# Mutating a minibinder against a bacterial DUF1972 protein

The starting design is a 92-residue minibinder, and its target is a bacterial DUF1972 domain-containing protein, possibly one domain of it.

Target sequence: MKQSVYIIGSKGIPAKYGGFETFVEKLTEYQKDSNIQYYVACMRENSAKSGITDDQFEHNGAICFNIDVPNIGPARAIAYDIAAVNKAIELAKKNKDEAPIFYVLACRIGPFISGLKKKFVQSEAVCW

Starting binder: NPDPPSSFNGENAERTITLIQPGHRPVTVRLVFSLTREPIVEIYGGRLTPAMRRVLRALLDAMEREAEVIGPRRARALRRQIRRFKRALRRN

Computed backbone of the complex, before any changes:
């Protein structure tokens, strides 16, 4: 009966630098509640800095999932956040999470937050 | 290969997050705990669900643990502010 929490908006962990990244690193490092399972979206290039090539890996007890995003200039951060949300939805459905929490660090995807809410409400009967 | 730095900046612990649970309004929580100023605790967008409260409590636990590591005297005010908010969460 673990509470799944999908963390969106950081470049991922293991953290090398960055305010959001350090926050997620310490959140997962100091986790005490065994009834929470963190899932952390990671940029593949960020994970590669730590020598990690797998699509998914574990760090600090969190399940980290790598996202590939083309280098499309200024919109890349938004595209990454959208891709990460879409992957998190996919994982939540596979895991049959009844009440997942999405934990969004930066509100770059505000319009898509509304769409995310609407999409899951439509299929509420499945609880994902 | 240095360890990642502390998420505290020496004076403040600040967190702003949006919690999204399907079927519920998103809730944004802004927390600023400070050595030198009154704490800021803002919750807006909707009501915290039981699941959101669990997740927020876990965040506060982690912040308290990190504060203990940076030093008992220096972080005492931060820990006190964090504990106070944790108690308020239990009552609501």
């Amino acid at each position: 009966m673990k509470q799944s929490v999908y963390i969106i908006g950081s470049k991922g962990i293991p953290a090398k630098y960055g305010g959001f990244e350090t926050f997620v690193e310490k959140l997962t490092e100091y986790q005490k509640d065994s009834n929470i399972q963190y899932y952390v979206a990671c940029m593949r290039e960020n994970s590669a800095k730590s020598g990690i090539t797998d699509d998914q890996f574990e760090h600090n007890g969190a399940i980290c999932f790598n996202i590939d995003v083309p280098n499309i200039g200024p919109a890349r951060a938004i595209a990454y956040d959208i891709a990460a949300v879409n992957k998190a939805i996919e994982l939540a459905k596979k895991n049959k999470d009844e009440a997942p929490i999405f934990y969004v660090l930066a509100c770059r995807i505000g319009p898509f937050i509304s769409g995310l809410k609407k999409k899951f409400v439509q299929s509420e009967a499945v609880c994902w | 290969n240095p360890d990642p730095p502390s998420s505290f900046n020496g004076e403040n612990a600040e967190r702003t997050i949006t919690l999204i649970q399907p079927g519920h309004r998103p809730v944004t929580v802004r927390l600023v705990f400070s050595l030198t100023r009154e704490p800021i605790v803002e919750i807006y967008g909707g009501r915290l669900t039981p699941a959101m409260r669990r997740v927020l409590r876990a965040l506060l636990d982690a912040m308290e643990r990190e504060a203990e590591v940076i030093g008992p005297r220096r972080a005492r005010a931060l820990r006190r502010q964090i504990r106070r908010f944790k108690r308020a969460l239990r009552r609501n």

The binder's first strand pairs with a target strand, its Thr18 and Ile20 making backbone hydrogen bonds to Val104 and Phe102. Its first helix lies across target Ile101, Tyr103, Phe23, Leu27 and Tyr30.

All structures and binding effects here are computed predictions, not experimental measurements. Mutations are always in the binder, and each design is compared with the baseline, the best design so far.

## P22Y

P22Y is expected to reduce affinity. Binder Pro22, in the loop after the first strand, rests against target Pro100 and Phe102. Tyrosine leaves both for Phe120, Val121 and Ala125, suggesting that the compact proline fits this spot better.

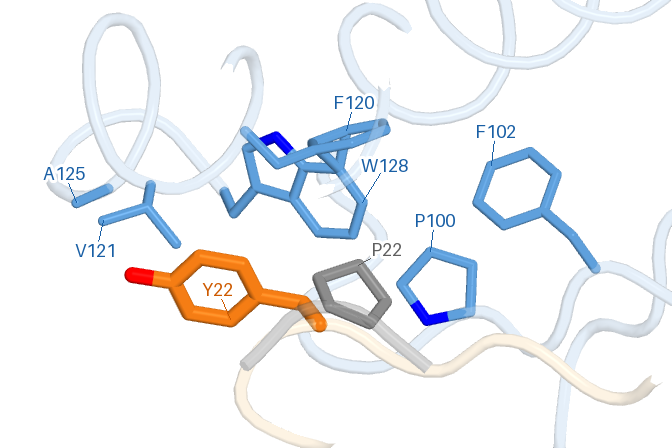
P22Y is shown near target Pro100, Phe102 and Phe120, with the old side chain gray, the new one orange and target residues blue. Throughout, dashed lines are the polar contacts of just the one model drawn; some don't hold up in repeat predictions, and the text doesn't count them.

## Q21W

With Q21W, predicted affinity is much lower. The loop glutamine lies against target Ile101, whereas tryptophan meets Ala99. The binder shifts, and its Ala51 and Val55 also lose Ile101, so the bulky ring may disturb the helix's seating.

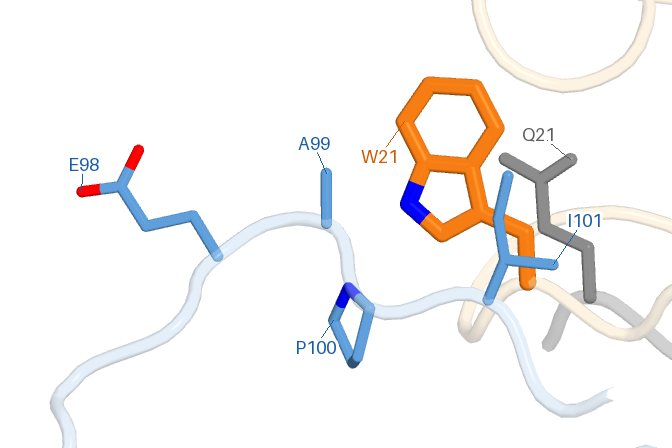
Q21W is shown beside target Ala99 and Ile101.

## R25Y

R25Y ranks about level with the baseline. Although the pose moves, neither side chain at this loop position holds a steady target contact, which may explain the tolerance.

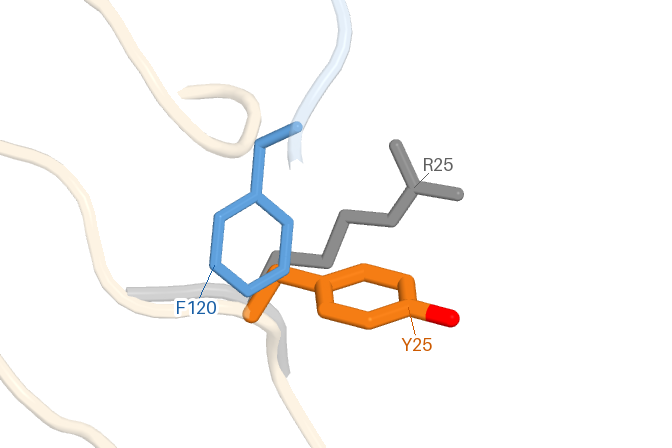
R25Y is shown near target Phe120, with the old binder overlaid on the new pose.

## I20L and Q21F

Together, I20L and Q21F rank far worse. The baseline uses these positions for the backbone bond to target Phe102 and the contact with Ile101, but the mutant cannot be placed reliably. Leucine favors strands less than isoleucine, and phenylalanine adds bulk; either could be responsible.

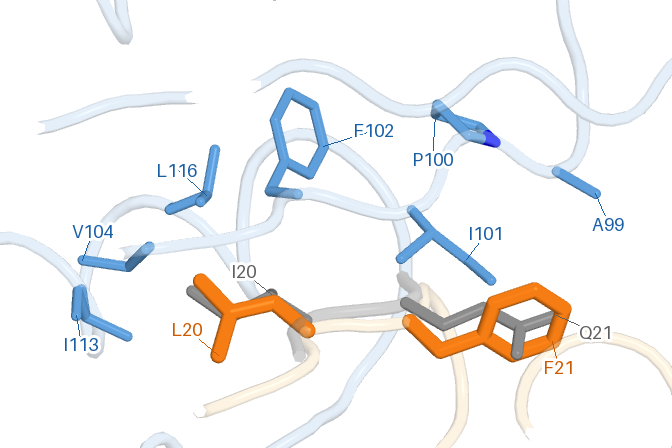
I20L and Q21F are shown around target Ile101 and Phe102.

## P22V and P26G

The loop mutations P22V and P26G are computed to be unfavorable. Valine keeps target Phe102 and forms a backbone hydrogen bond with Pro100, while position 26 remains unengaged. The binder shifts, and its Arg15 loses target Phe23. Removing both prolines may loosen the loop too much.

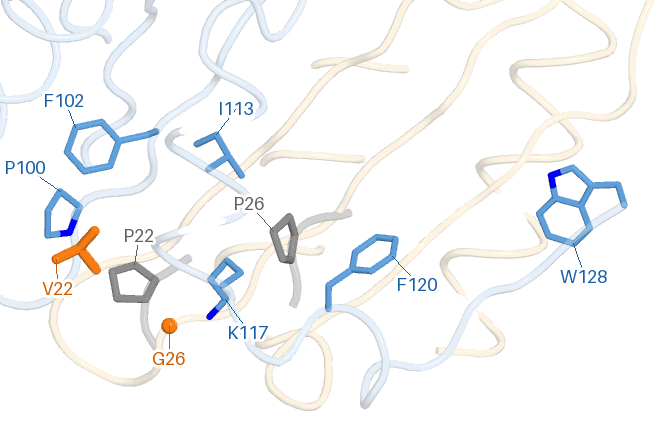
P22V and P26G are shown near target Pro100 and Phe102.

## S7A and Q21I

Combining S7A with Q21I is expected to reduce affinity sharply. Alanine gives up the loop serine's contact with target Thr22, while isoleucine retains Ile101. In the shifted pose, the binder helix loses contacts with Ile101 and Tyr30, a plausible cost that cannot be assigned to either mutation.

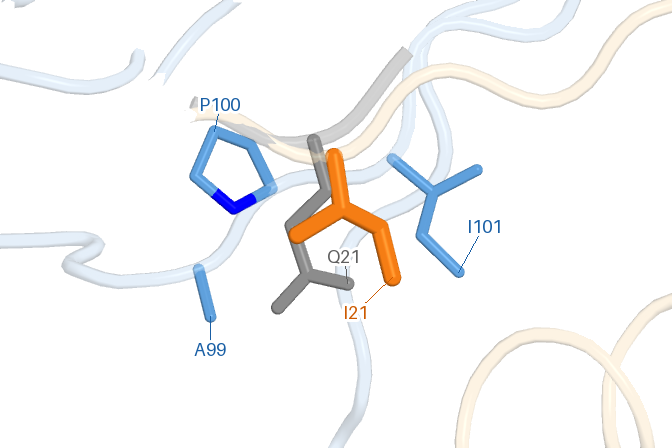
Q21I is shown beside target Pro100 and Ile101.

## M52W and A62E

The helix mutations M52W and A62E rank far lower. Tryptophan engages target Ile101, which methionine only grazes, and glutamate extends alanine's Leu27 contact to Phe23 and Lys26. However, the binder moves and its Pro22 loses target Phe102. Crowding, or a charge against hydrophobic residues, could outweigh the gains.

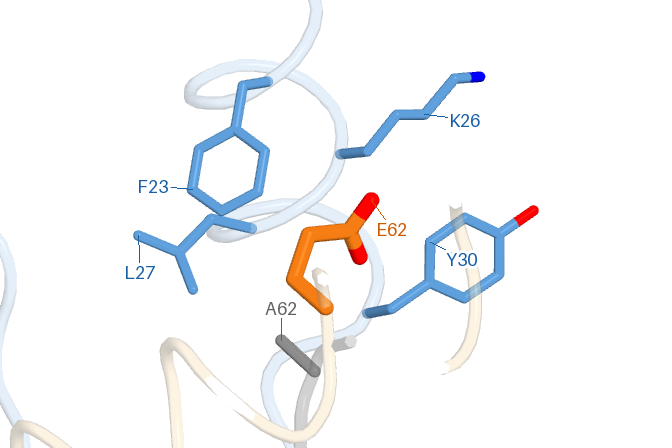
A62E is shown among target Phe23, Lys26, Leu27 and Tyr30.

## P22W and V69Y

Predicted affinity is lower with P22W and V69Y. Tryptophan keeps proline's target partners and adds Ala92 and Phe120. On the helix, tyrosine trades valine's contact with target Tyr30 for a hydrogen bond to Lys26. Binder Glu66 also loses Tyr30, so the added contacts may come at the helix's expense.

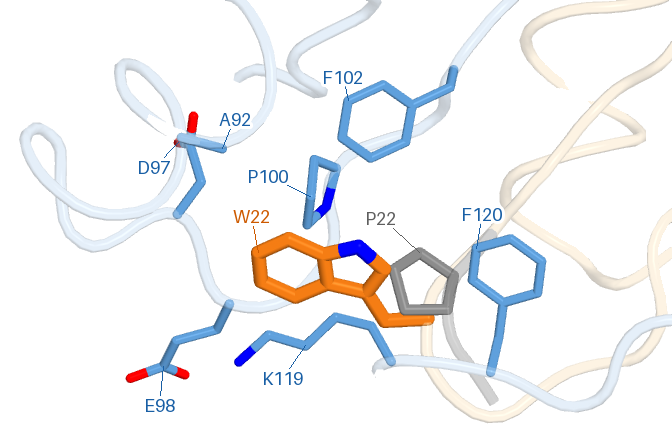
P22W is shown near target Ala92, Pro100, Phe102 and Phe120.

## E66T

E66T is computed to be strongly unfavorable. The helix glutamate spans target Lys26 and Tyr30, but threonine reaches only Lys26. As the pose shifts, binder Val69 loses target Tyr30 and Val55 loses Tyr103. Threonine's shorter reach and poorer helix propensity could both contribute.

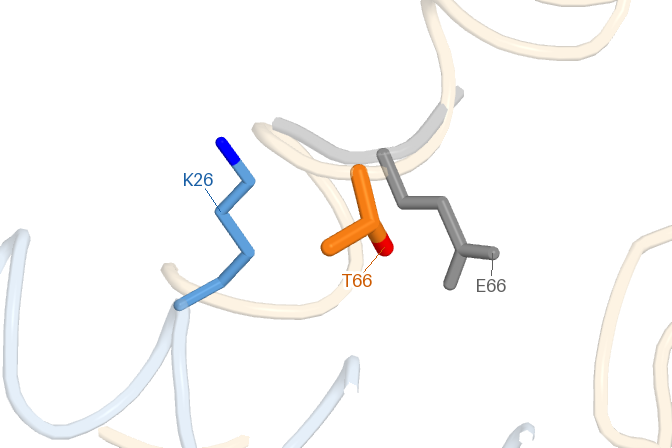
E66T is shown beside target Lys26, with the old binder overlaid on the new pose.

## P4Q and T18I

P4Q with T18I is expected to enhance affinity, and this design becomes the baseline. Glutamine drops the loop proline's faint contacts with target Ala15, Glu25 and Lys26. Isoleucine preserves the backbone bond to Val104 and adds contact with Ile113, while the shifted pose brings binder Ile17 against target Phe23.

Isoleucine keeps threonine's strand-friendly branching and offers a nonpolar surface to nonpolar neighbors. That is a plausible benefit, although the mutations are not tested separately.

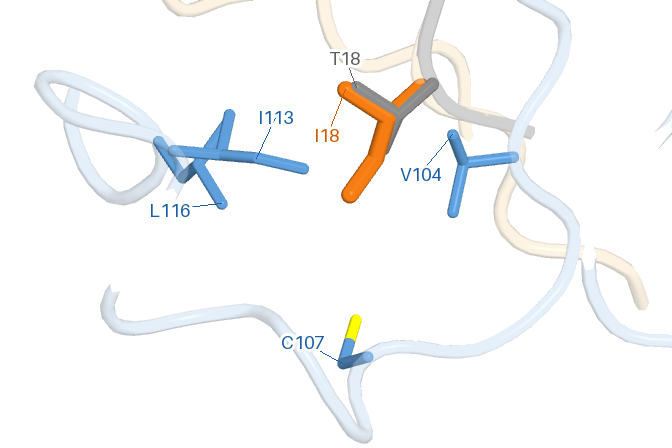
T18I is shown near target Val104 and Ile113, with the old binder overlaid on the new pose.

## I18A and R25N

I18A with R25N ranks worse than the new baseline. Alanine keeps the backbone bond to target Val104 but loses Ile113, and the loop asparagine only brushes Lys117. Binder Ile17 also slips off target Phe23. Alanine may support the strand less well, though R25N could share the cost.

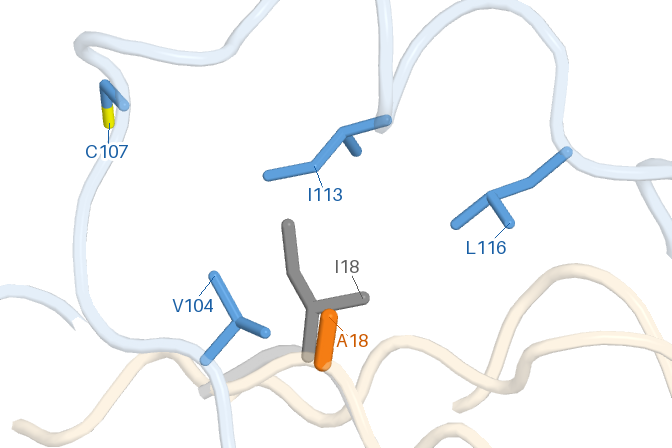
I18A is shown near target Val104 and Ile113.

## I18V

I18V leaves predicted affinity essentially unchanged, so isoleucine stays. Valine also keeps the bond to target Val104 and loses Ile113. That contact therefore seems dispensable, and a branched, nonpolar strand residue may be enough.

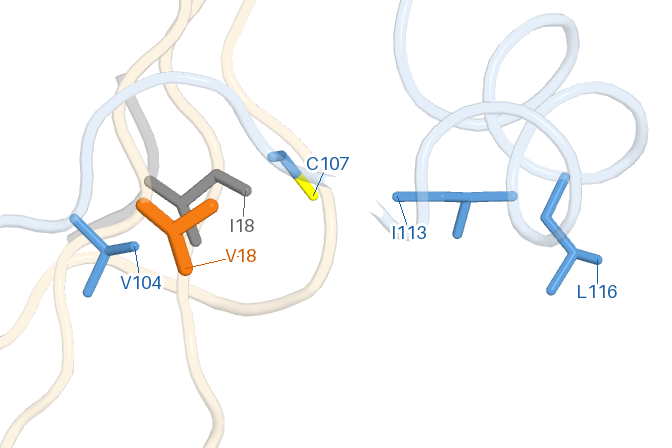
I18V is shown near target Val104 and Ile113.

## I43Y and R47T

The pair I43Y and R47T ranks lower. Ile43, on the binder's third strand, skims target Phe120, while tyrosine makes no lasting contact. Neither residue at loop position 47 engages the target. The pose shifts, but the contacts do not explain the result.

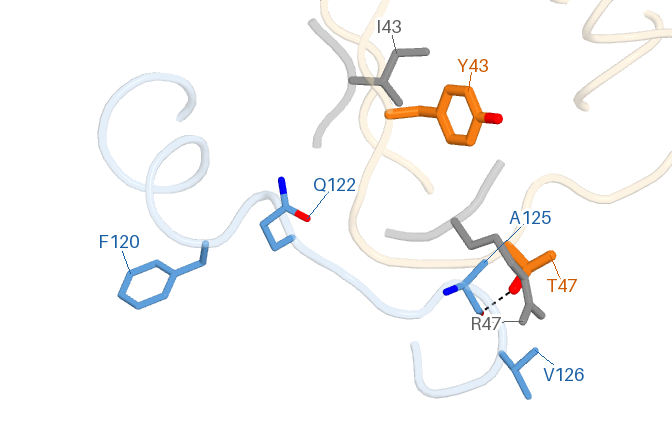
I43Y and R47T are shown with target Phe120, Gln122, Ala125 and Val126.

## N12G and R15I

N12G and R15I, both in the first strand, are expected to reduce affinity. Glycine loses asparagine's light contacts with target Gly18, Gly19 and Thr22, while isoleucine retains arginine's partner, Phe23. Binder Glu66 gains a salt bridge to target Lys26, but Ile17 loses Phe23. Glycine's flexibility may destabilize the strand.

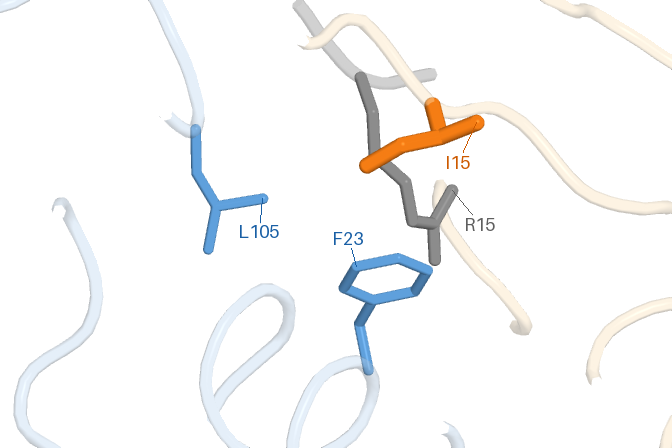
R15I is shown near target Phe23 and Leu105.

## D61Q

Predicted affinity is higher with D61Q, which is carried into the baseline. The helix aspartate lightly touches target Lys32, and glutamine just reaches Gln31. The more notable change lies elsewhere: the pose shifts and binder Phe8 settles against target Phe23 and Lys26. The benefit may be indirect, perhaps because glutamine suits a helix better than aspartate.

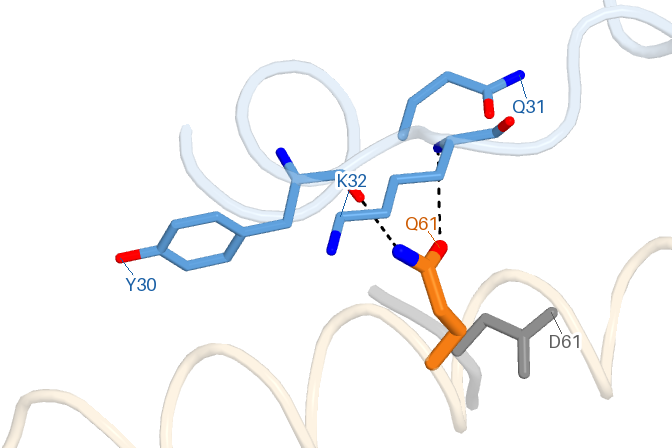
D61Q is shown near target Tyr30, Gln31 and Lys32.

## M52L

M52L is computed to be neutral and is not kept. Leucine meets target Ile101 more fully than methionine does, but its helix neighbors Ala51 and Val55 lose that residue. The gain and losses may cancel.

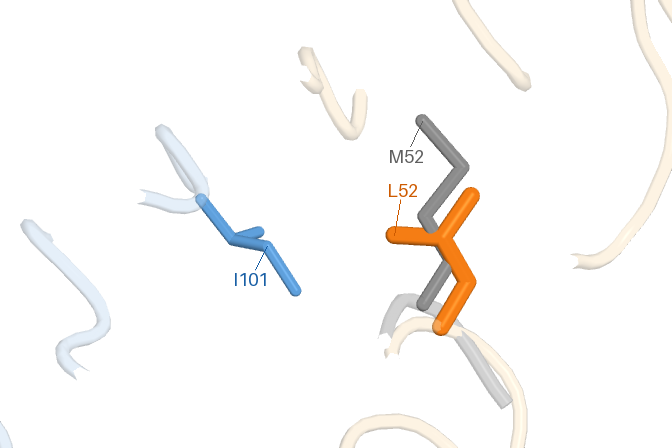
M52L is shown beside target Ile101.

## P5L and V69F

P5L with V69F ranks about the same, leaving the baseline in place. Loop position 5 has no stable target contact either way. Phenylalanine firms up valine's now marginal contact with target Tyr30, yet this aromatic pairing brings no evident net gain.

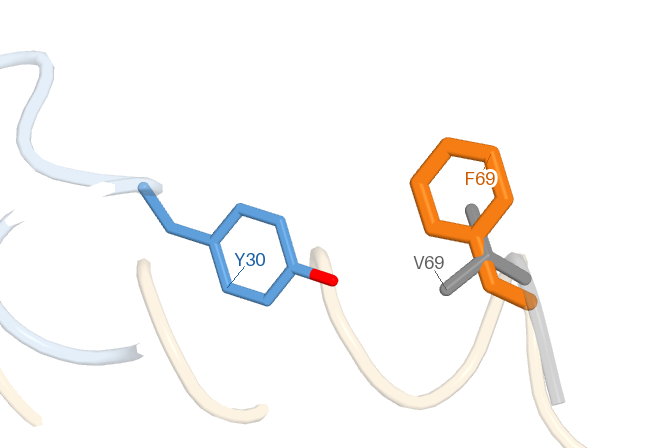
V69F is shown beside target Tyr30.

## P22L and R54H

P22L with R54H is computed to be unfavorable. Leucine keeps target Pro100 and Phe102, adds a backbone bond to Pro100, and reaches Leu116, Lys117 and Phe120. On the helix, histidine retains arginine's contact with target Ile36. However, binder Thr16 loses its backbone bond to target Ala106, so the strand pairing may suffer.

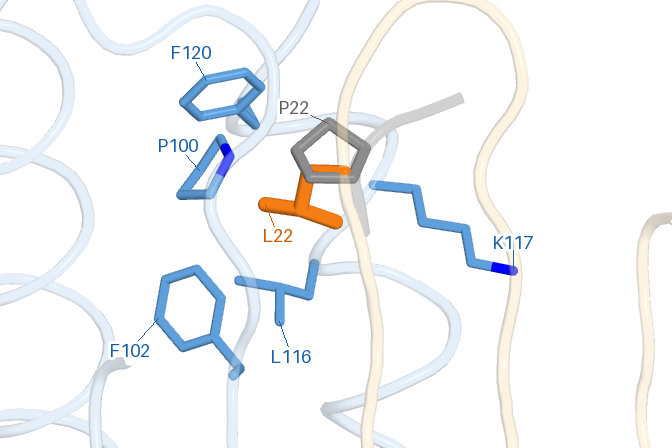
P22L is shown among target Pro100, Phe102, Leu116, Lys117 and Phe120.

## Q61E

Q61E makes no clear difference to predicted affinity, and glutamine stays. Glutamate loses the faint contact with target Gln31. Since restoring a negative charge is tolerated, the earlier gain at this position more likely reflects side-chain length or helix preference than charge removal.

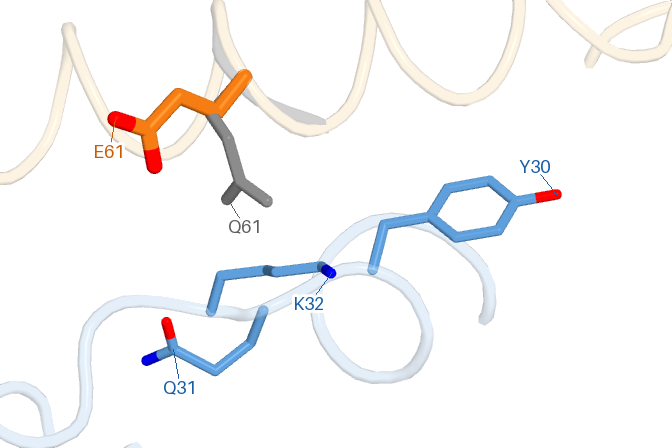
Q61E is shown near target Tyr30, Gln31 and Lys32.

## The final design

The best design carries P4Q, T18I and D61Q. It ranks far better than the start, and its interface is predicted with confidence.

Final binder: NPDQPSSFNGENAERTIILIQPGHRPVTVRLVFSLTREPIVEIYGGRLTPAMRRVLRALLQAMEREAEVIGPRRARALRRQIRRFKRALRRN

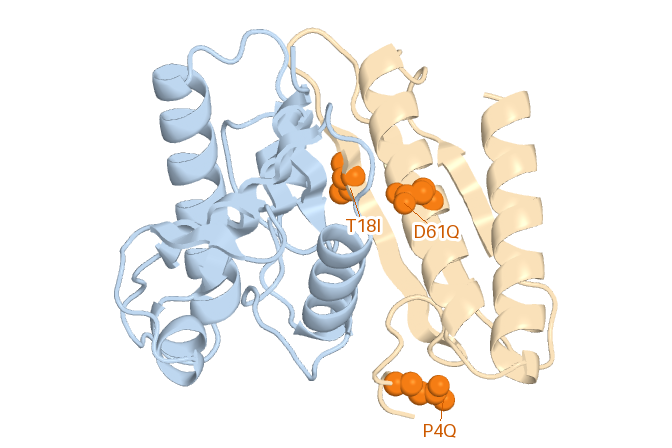
The final complex is shown with the target pale blue, the binder pale orange and the mutated side chains as orange spheres.

## What this target wants

The predictions favor a binder strand whose positions 16, 18 and 20 bond through the backbone to target Ala106, Val104 and Phe102. Isoleucine or valine suits position 18. Binder Ile17 and Leu19 supply nonpolar cover for target Tyr103, while Phe8, Arg15 and Ile17 gather around Phe23.

In the following loop, the predictions favor keeping Gln21 against target Ile101 and Pro22 against Pro100 and Phe102. Every design with a hydrophobic or aromatic replacement at either position ranks lower, even with added contacts, although most also carry a second mutation.

Along the helix, the favored design places small or aliphatic residues at 51, 55, 59 and 62 against target Ile101, Tyr103, Phe23 and Leu27. Glutamine or glutamate suits position 61, and the long Glu66 reaches target Tyr30. The predictions argue against threonine at 66, against combining bulk at 52 with charge at 62, and against adding contacts at the cost of the strand pairing or the helix's fit.